# Side-chain replacements in a minibinder against a Dyella STAS domain-containing protein

The target is a STAS domain-containing protein from Dyella.

Target sequence: MAPSKTGEFRVTSEVPDTVSVTGALNFATAANALVAMRTAFAAHDRHTLDLSGVTLCDSAGLACLLAALSEADQGGLRIAVRHVPAGMQALAQVCGVESFLH

Starting binder sequence: SLEEKREKFKEIVKKIKDEELRKFLLKKVDELFEKKEKEGISLREVVILLGYEFIVYAQEKGAKVSEEEFDEIFDELIKAA

Here is the predicted structure of the unmutated complex.
Amino acid sequence: MAPSKTGEFRVTSEVPDTVSVTGALNFATAANALVAMRTAFAAHDRHTLDLSGVTLCDSAGLACLLAALSEADQGGLRIAVRHVPAGMQALAQVCGVESFLH
Amino acid sequence: SLEEKREKFKEIVKKIKDEELRKFLLKKVDELFEKKEKEGISLREVVILLGYEFIVYAQEKGAKVSEEEFDEIFDELIKAA
Repeated sequence: MAPSKTGEFRVTSEVPDTVSVTGALNFATAANALVAMRTAFAAHDRHTLDLSGVTLCDSAGLACLLAALSEADQGGLRIAVRHVPAGMQALAQVCGVESFLH
Repeated sequence: SLEEKREKFKEIVKKIKDEELRKFLLKKVDELFEKKEKEGISLREVVILLGYEFIVYAQEKGAKVSEEEFDEIFDELIKAA
């Protein structure tokens, strides 16, 4: 079925210039998701992160996502974030870090 | 003051139950506040990076931490920032 179960996520690079994430970004998946995103950004100079497939996000997932974006930016790779799910946007607003999702 | 914020962050990190994770993150507080001074990153970015270091270190070392403990510590850091 879908990779949207609480312990599952997927990072794909099938769309040009785009890294796509589907599934859960939470405490259980966050460290592995960070590694997968870091690897995808490094492999082909991707400039777009598509979050439309993210079904769950908690503070651990958000922290690791934002850390991956910060690391890419420090390395000179400007990543545009697309299709932030409403739940993730709301969590970022509560945490006062919504400006990091642009 | 910035030093008051650094000490507050350390007080929060001292609540972490796992000794090795706690020691690691106390060092990271100092490192990140130095980064803030040098590069001008926000206190919210310091919290984001501490959260990241917490998760990665705990997973790499097999530290016994719960989602609840992470959420409590992360929330306290956000409120202190």

All structures and binding effects described here come from computation, not from measurement.

## 1. Binder positions 45 and 55

Replacing glutamate 45 with aspartate and isoleucine 55 with lysine gives a large predicted loss. Originally, Glu45 hydrogen-bonds to target Ser70, and Ile55 rests against target Phe27, Ala31, Ala60 and Cys64. The variant cannot be placed reliably. A charge probably suits that nonpolar patch poorly, but neither replacement is tested alone.

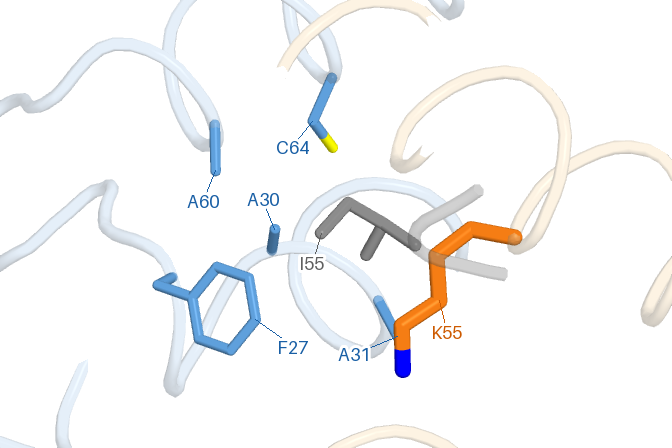
Isoleucine 55 to lysine near target Phe27 and Cys64, with the old side chain gray, the new one orange and target residues blue. Dashes in these pictures mark polar contacts in a single prediction; the text goes by what most predictions agree on, which may be fewer bonds.

## 2. Binder position 45

With glutamate 45 to isoleucine, predicted affinity falls. This helix 3 position still meets target Phe100 but loses its hydrogen bond to Ser70, while binder Ile55 separates from target Phe27. Either loss may contribute.

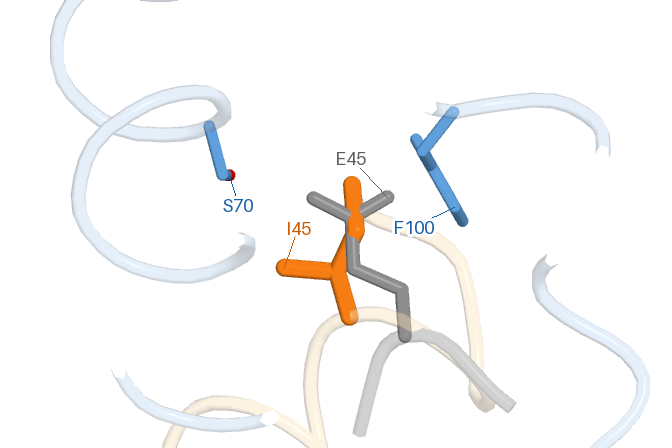
Glutamate 45 to isoleucine beside target Ser70 and Phe100.

## 3. Binder position 65

Valine 65 to methionine scores below the working design, still the starting sequence. Either side chain at this loop position only grazes target Phe27, so the contacts leave the decline unexplained.

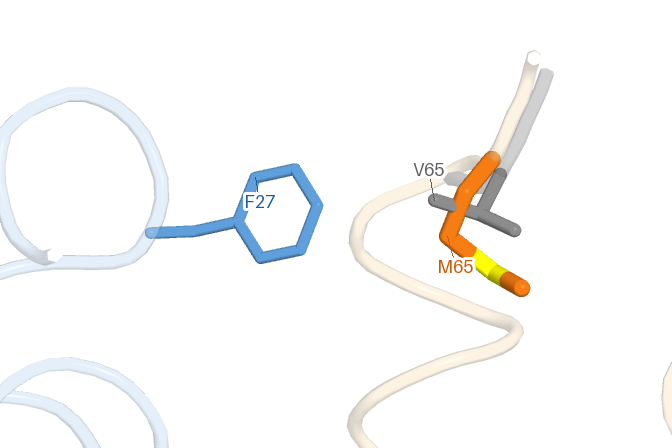
Valine 65 to methionine near target Phe27.

## 4. Binder position 48

Isoleucine 48 to phenylalanine leaves predicted affinity about level and is not retained. From helix 3, the ring keeps target Leu66, Ala67 and Phe100, adds Ala63 and Ser70, and gives up Val97, apparently an even trade.

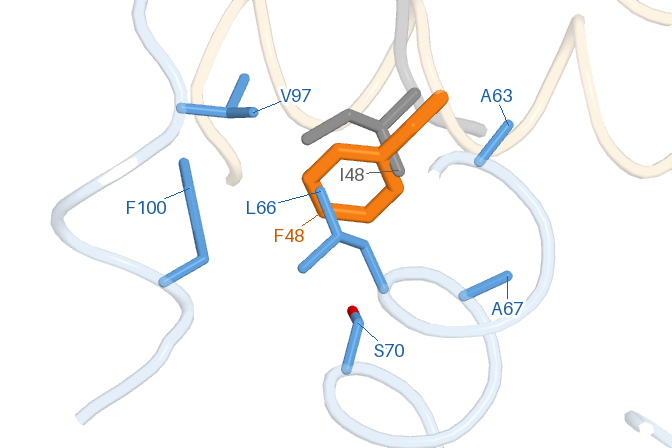
Isoleucine 48 to phenylalanine among target Leu66, Val97 and Phe100.

## 5. Binder positions 67 and 74

Together, glutamate 67 to methionine and phenylalanine 74 to isoleucine are expected to reduce affinity sharply. On the original helix 4, Glu67 contacts target Phe27, and Phe74 covers target Ser59 and Ala63. No dependable binding geometry emerges for the variant. Removing the ring may leave a gap, though the two effects cannot be separated.

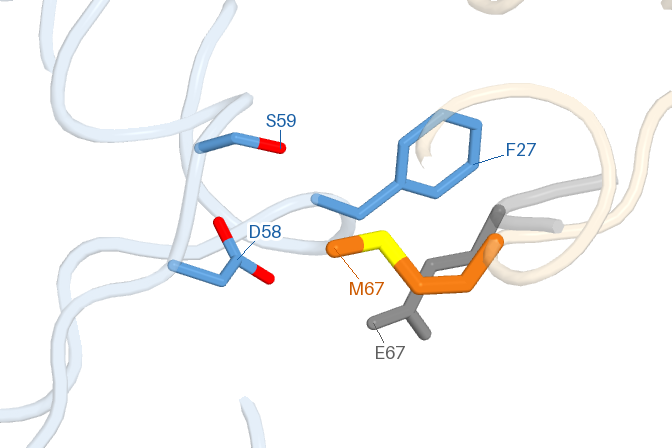
Glutamate 67 to methionine near target Phe27 and Asp58.

## 6. Binder position 55

Isoleucine 55 to leucine underperforms in silico. Leucine retains target Phe27, Ala60 and Cys64 but misses Ala31, and binder Leu49 loses target Ala67. Because these side chains are isomers, shape seems to matter here beyond hydrophobicity.

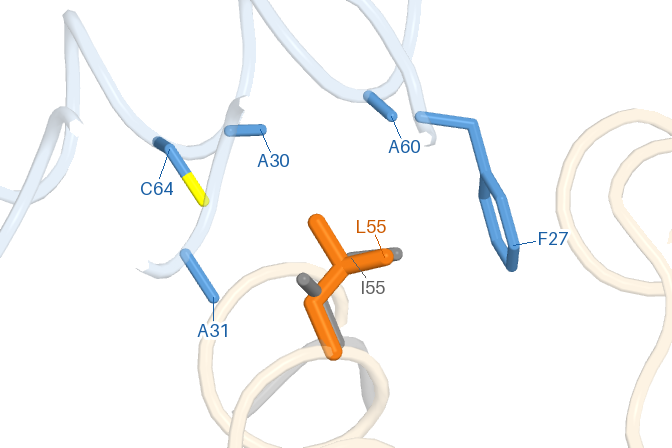
Isoleucine 55 to leucine among target Phe27, Ala31 and Cys64.

## 7. Binder positions 55 and 67

When isoleucine 55 to leucine is paired with glutamate 67 to threonine, predicted affinity falls steeply. Both original residues contact target Phe27, whereas the variant's placement is uncertain. The loss exceeds that from leucine alone, suggesting an added cost from threonine, even though it removes a negative charge near target Asp58.

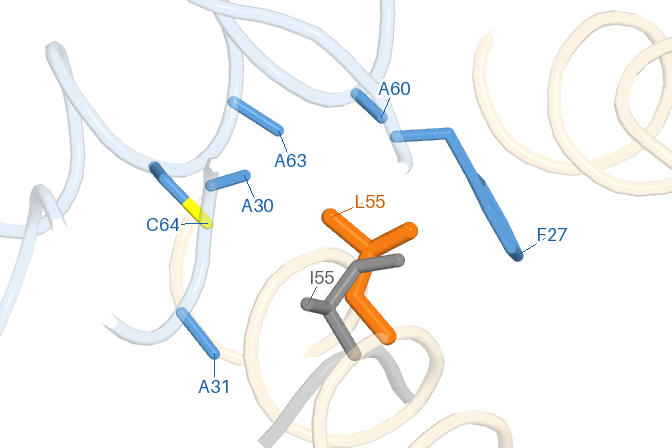
Isoleucine 55 to leucine near target Phe27, Ala60 and Ala63.

## 8. Binder position 59

Glutamine 59 to glutamate scores on a par with the working design and is not adopted. Contact from helix 3 to target Ala31 persists, while the hydrogen bond to target Asn32 disappears, which suggests that bond contributes little.

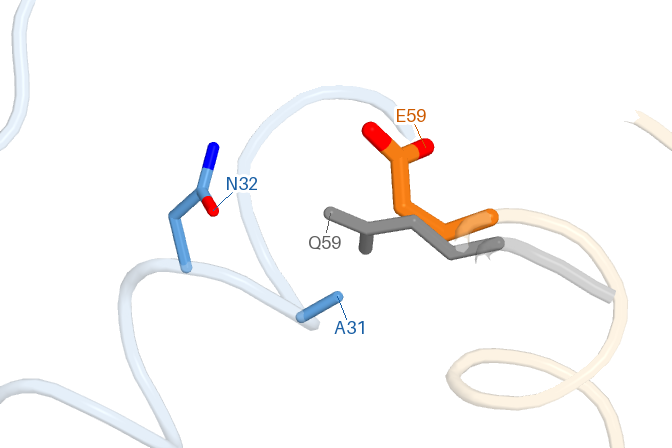
Glutamine 59 to glutamate beside target Ala31 and Asn32.

## 9. Binder positions 67 and 71

Glutamate 67 to alanine with aspartate 71 to leucine scores far below the working design. Alanine has less reach toward target Phe27, and leucine cannot reproduce the aspartate's hydrogen bond to target Ser59. Both explanations are tentative, since the variant yields no trustworthy complex.

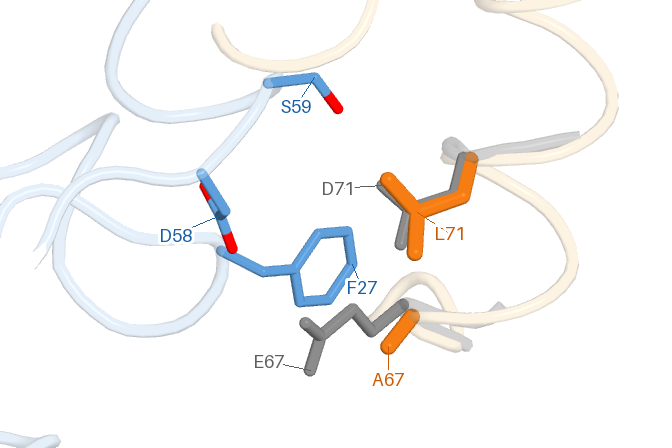
Glutamate 67 to alanine and aspartate 71 to leucine, overlaid on the working design's pose near target Phe27, Asp58 and Ser59.

## 10. Binder position 44

With arginine 44 to lysine, predicted affinity rises, and the variant becomes the working design. Like arginine, this helix 3 lysine hydrogen-bonds to the backbone of target Cys95 and lies against Val97. Binder Ile48 additionally reaches target Ala63, so the slimmer cation may let the helix settle more favorably.

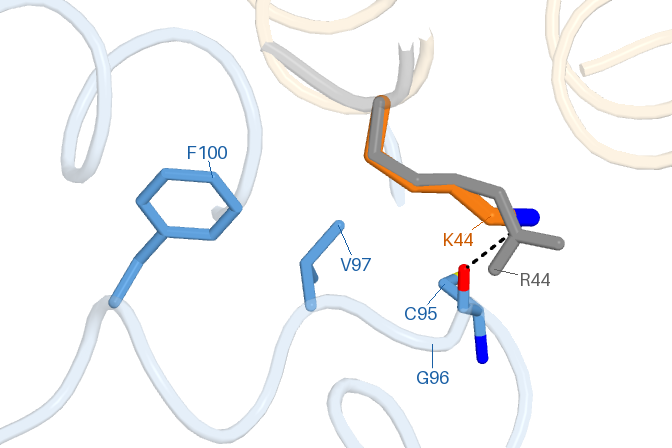
Arginine 44 to lysine near target Cys95, Gly96 and Val97.

## 11. Binder positions 56 and 71

Combining valine 56 to leucine with aspartate 71 to isoleucine produces a large predicted loss. Position 56 loses a faint contact with target Leu34, while position 71, by now only skimming target Ser59, stays marginal. Elsewhere, binder Lys44 loses its bond to target Cys95, and binder Ile55 leaves target Ala31, suggesting a wider shift in fit.

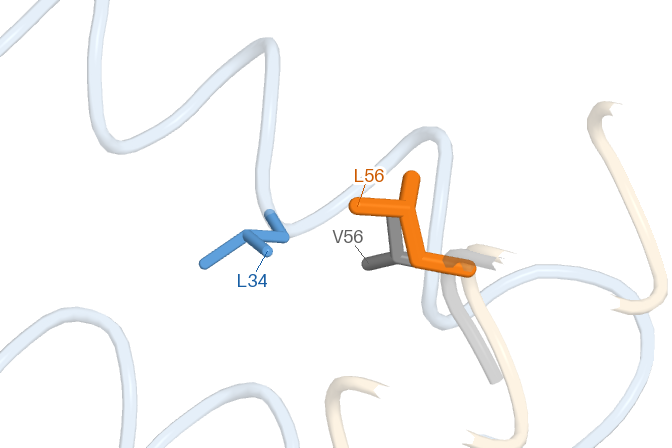
Valine 56 to leucine near target Leu34.

## 12. Binder position 74

Phenylalanine 74 to tryptophan outperforms the working design in silico and is carried forward. The indole keeps target Ser59 and Ala63, extends to Cys95 and hydrogen-bonds to Ser59. A larger ring bearing a donor plausibly explains the gain, although binder Ile48 relinquishes target Ala63.

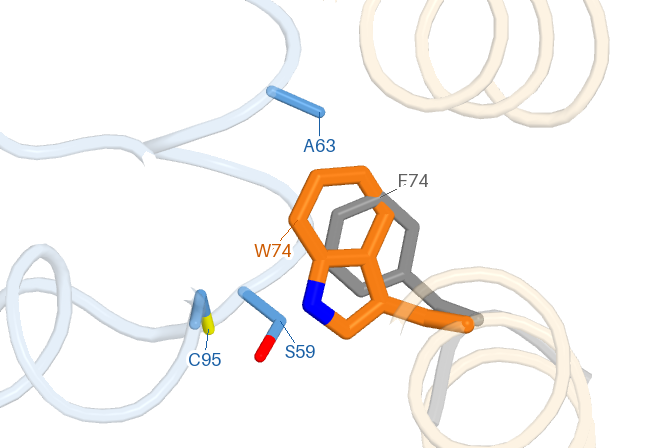
Phenylalanine 74 to tryptophan among target Ser59, Ala63 and Cys95.

## 13. Binder positions 45 and 71

Glutamate 45 to threonine with aspartate 71 to glutamine makes little predicted difference, and neither is kept. Threonine forfeits hydrogen bonds to target Ser70 and Gln74 and most contact with Phe100, while glutamine gains a bond to target Ser59. These effects may cancel, or each may be small.

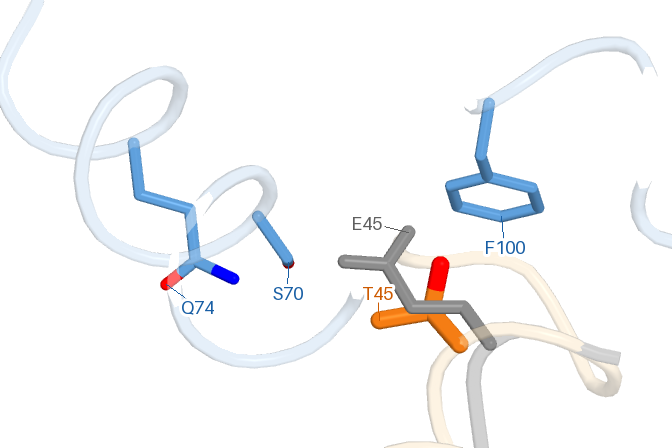
Glutamate 45 to threonine near target Ser70, Gln74 and Phe100.

## 14. Binder position 52

Tyrosine 52 to tryptophan is expected to reduce affinity. On helix 3, the new ring keeps target Leu34 and Ala67 but lies against Arg38 without tyrosine's hydrogen bond. Binder Ile55 also loses target Phe27, so the extra bulk may disturb neighboring packing.

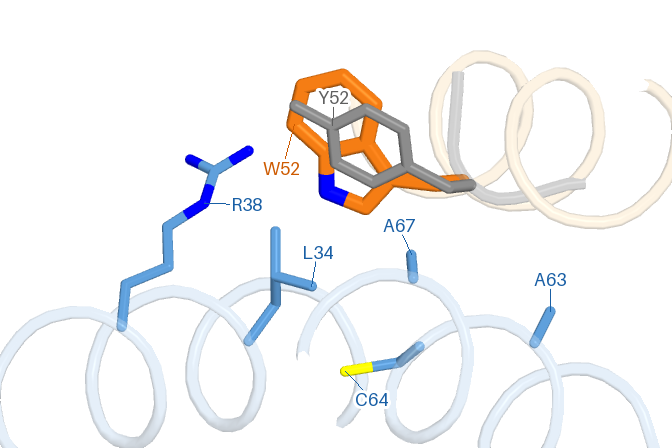
Tyrosine 52 to tryptophan among target Leu34, Arg38 and Ala67.

## 15. Binder position 49

Predicted affinity holds steady with leucine 49 to phenylalanine, so leucine stays. The ring on helix 3 preserves contact with target Ala67 and adds Ser70, without evident benefit.

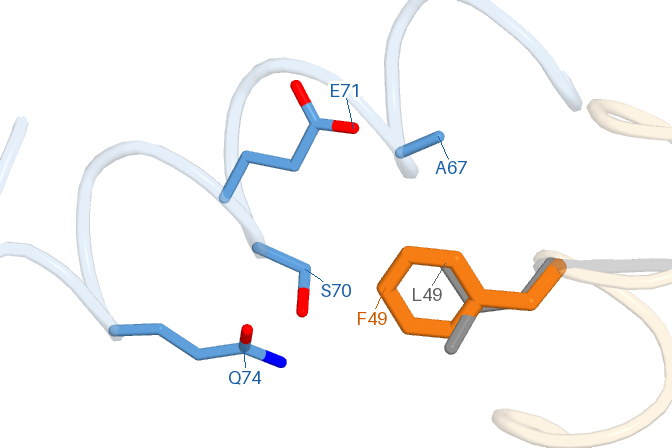
Leucine 49 to phenylalanine beside target Ala67 and Ser70.

## 16. Binder positions 55 and 66

Isoleucine 55 to proline with serine 66 to aspartate brings a predicted gain, and both enter the working design. Proline keeps target Phe27 and Cys64 while exchanging Ala31 and Ala60 for Ala30. Binder Val56 takes up target Ala31, and binder Tyr52 gains target Ala63 and Cys64 while losing its bond to Arg38. Loop position 66 only brushes target Phe27 throughout. Proline often distorts helices and may reseat helix 3, but neither replacement can be credited individually.

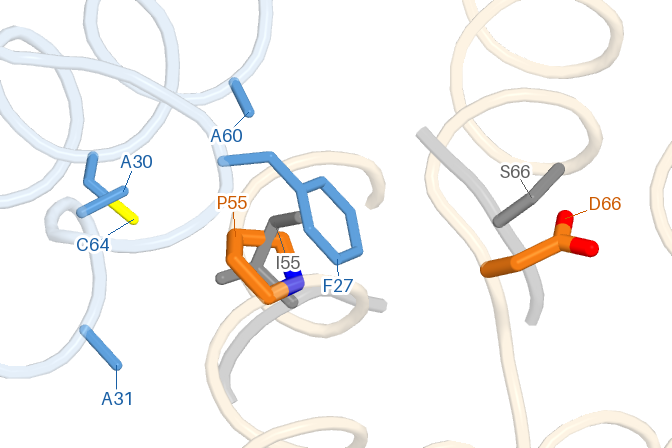
Isoleucine 55 to proline and serine 66 to aspartate, with target Phe27, Ala30 and Cys64.

## 17. Binder positions 42 and 59

Serine 42 to tyrosine with glutamine 59 to tyrosine roughly matches the working design in silico and is set aside. Loop residue Tyr42 makes fuller contact with target Phe100. Binder Tyr59 keeps target Ala31 and the bond to Asn32, now also resting against the latter. Binder Lys44 loses target Gly96, perhaps offsetting these additions.

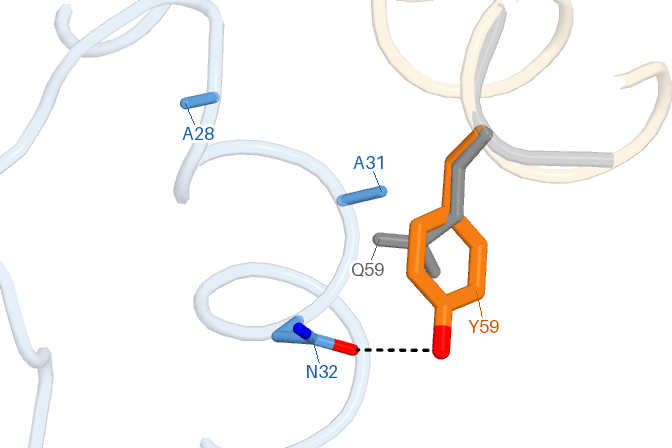
Glutamine 59 to tyrosine near target Ala28, Ala31 and Asn32.

## 18. Binder positions 48 and 74

Isoleucine 48 to tyrosine with tryptophan 74 to asparagine scores below the working design. Tyrosine trades target Val97 for Ala63, while asparagine scarcely reaches target Ser59 and abandons Ala63 and Cys95. Binder Lys44 also loses target Cys95, Val97 and Phe100. Removing the indole is a plausible cause, though it is not isolated.

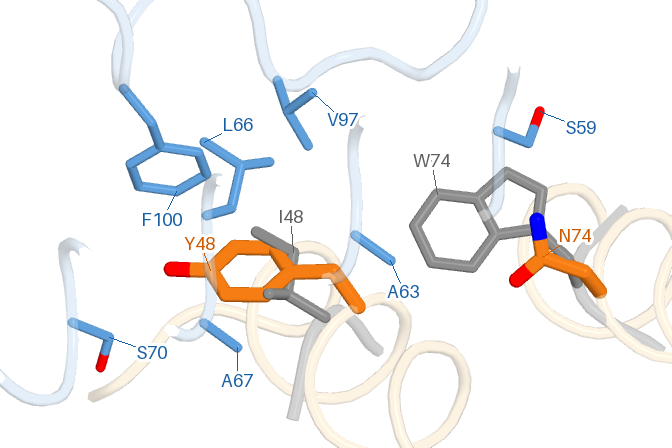
Isoleucine 48 to tyrosine and tryptophan 74 to asparagine, with target Ser59, Ala63 and Val97.

## Final design and target preferences

The best design carries Lys44, Pro55, Asp66 and Trp74. Its interface is confidently modelled, and it scores far above the start in silico.

Final binder sequence: SLEEKREKFKEIVKKIKDEELRKFLLKKVDELFEKKEKEGISLKEVVILLGYEFPVYAQEKGAKVDEEEFDEIWDELIKAA

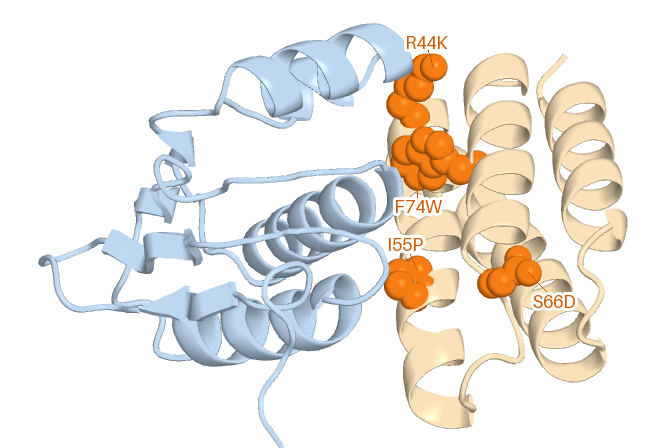
The final complex, with the target pale blue, the binder pale orange and side chains that differ from the start as orange spheres.

The predictions favor a largely nonpolar face on binder helices 3 and 4. A hydrophobic residue at 48 covers target Leu66, Ala67 and Phe100, tyrosine at 52 spans target Leu34, Ala63, Cys64 and Ala67, and the unvaried Phe70 meets target Phe27, Ser59 and Ala60. The clearest individual preferences are lysine at 44, bonding to the target Cys95 backbone, and tryptophan at 74, combining broad packing with a bond to target Ser59. Proline at 55 is favored beside target Phe27, with evidence only alongside binder Asp66.

The predictions disfavor isoleucine at binder position 45, tryptophan at 52, leucine at 55 and methionine at 65. Paired variants also caution against lysine at 55, smaller residues at 74, aliphatic residues at 71, and replacing Glu67 despite its proximity to target Asp58. Aromatic residues at binder positions 42, 48, 49 and 59 bring no predicted advantage in the variants tried.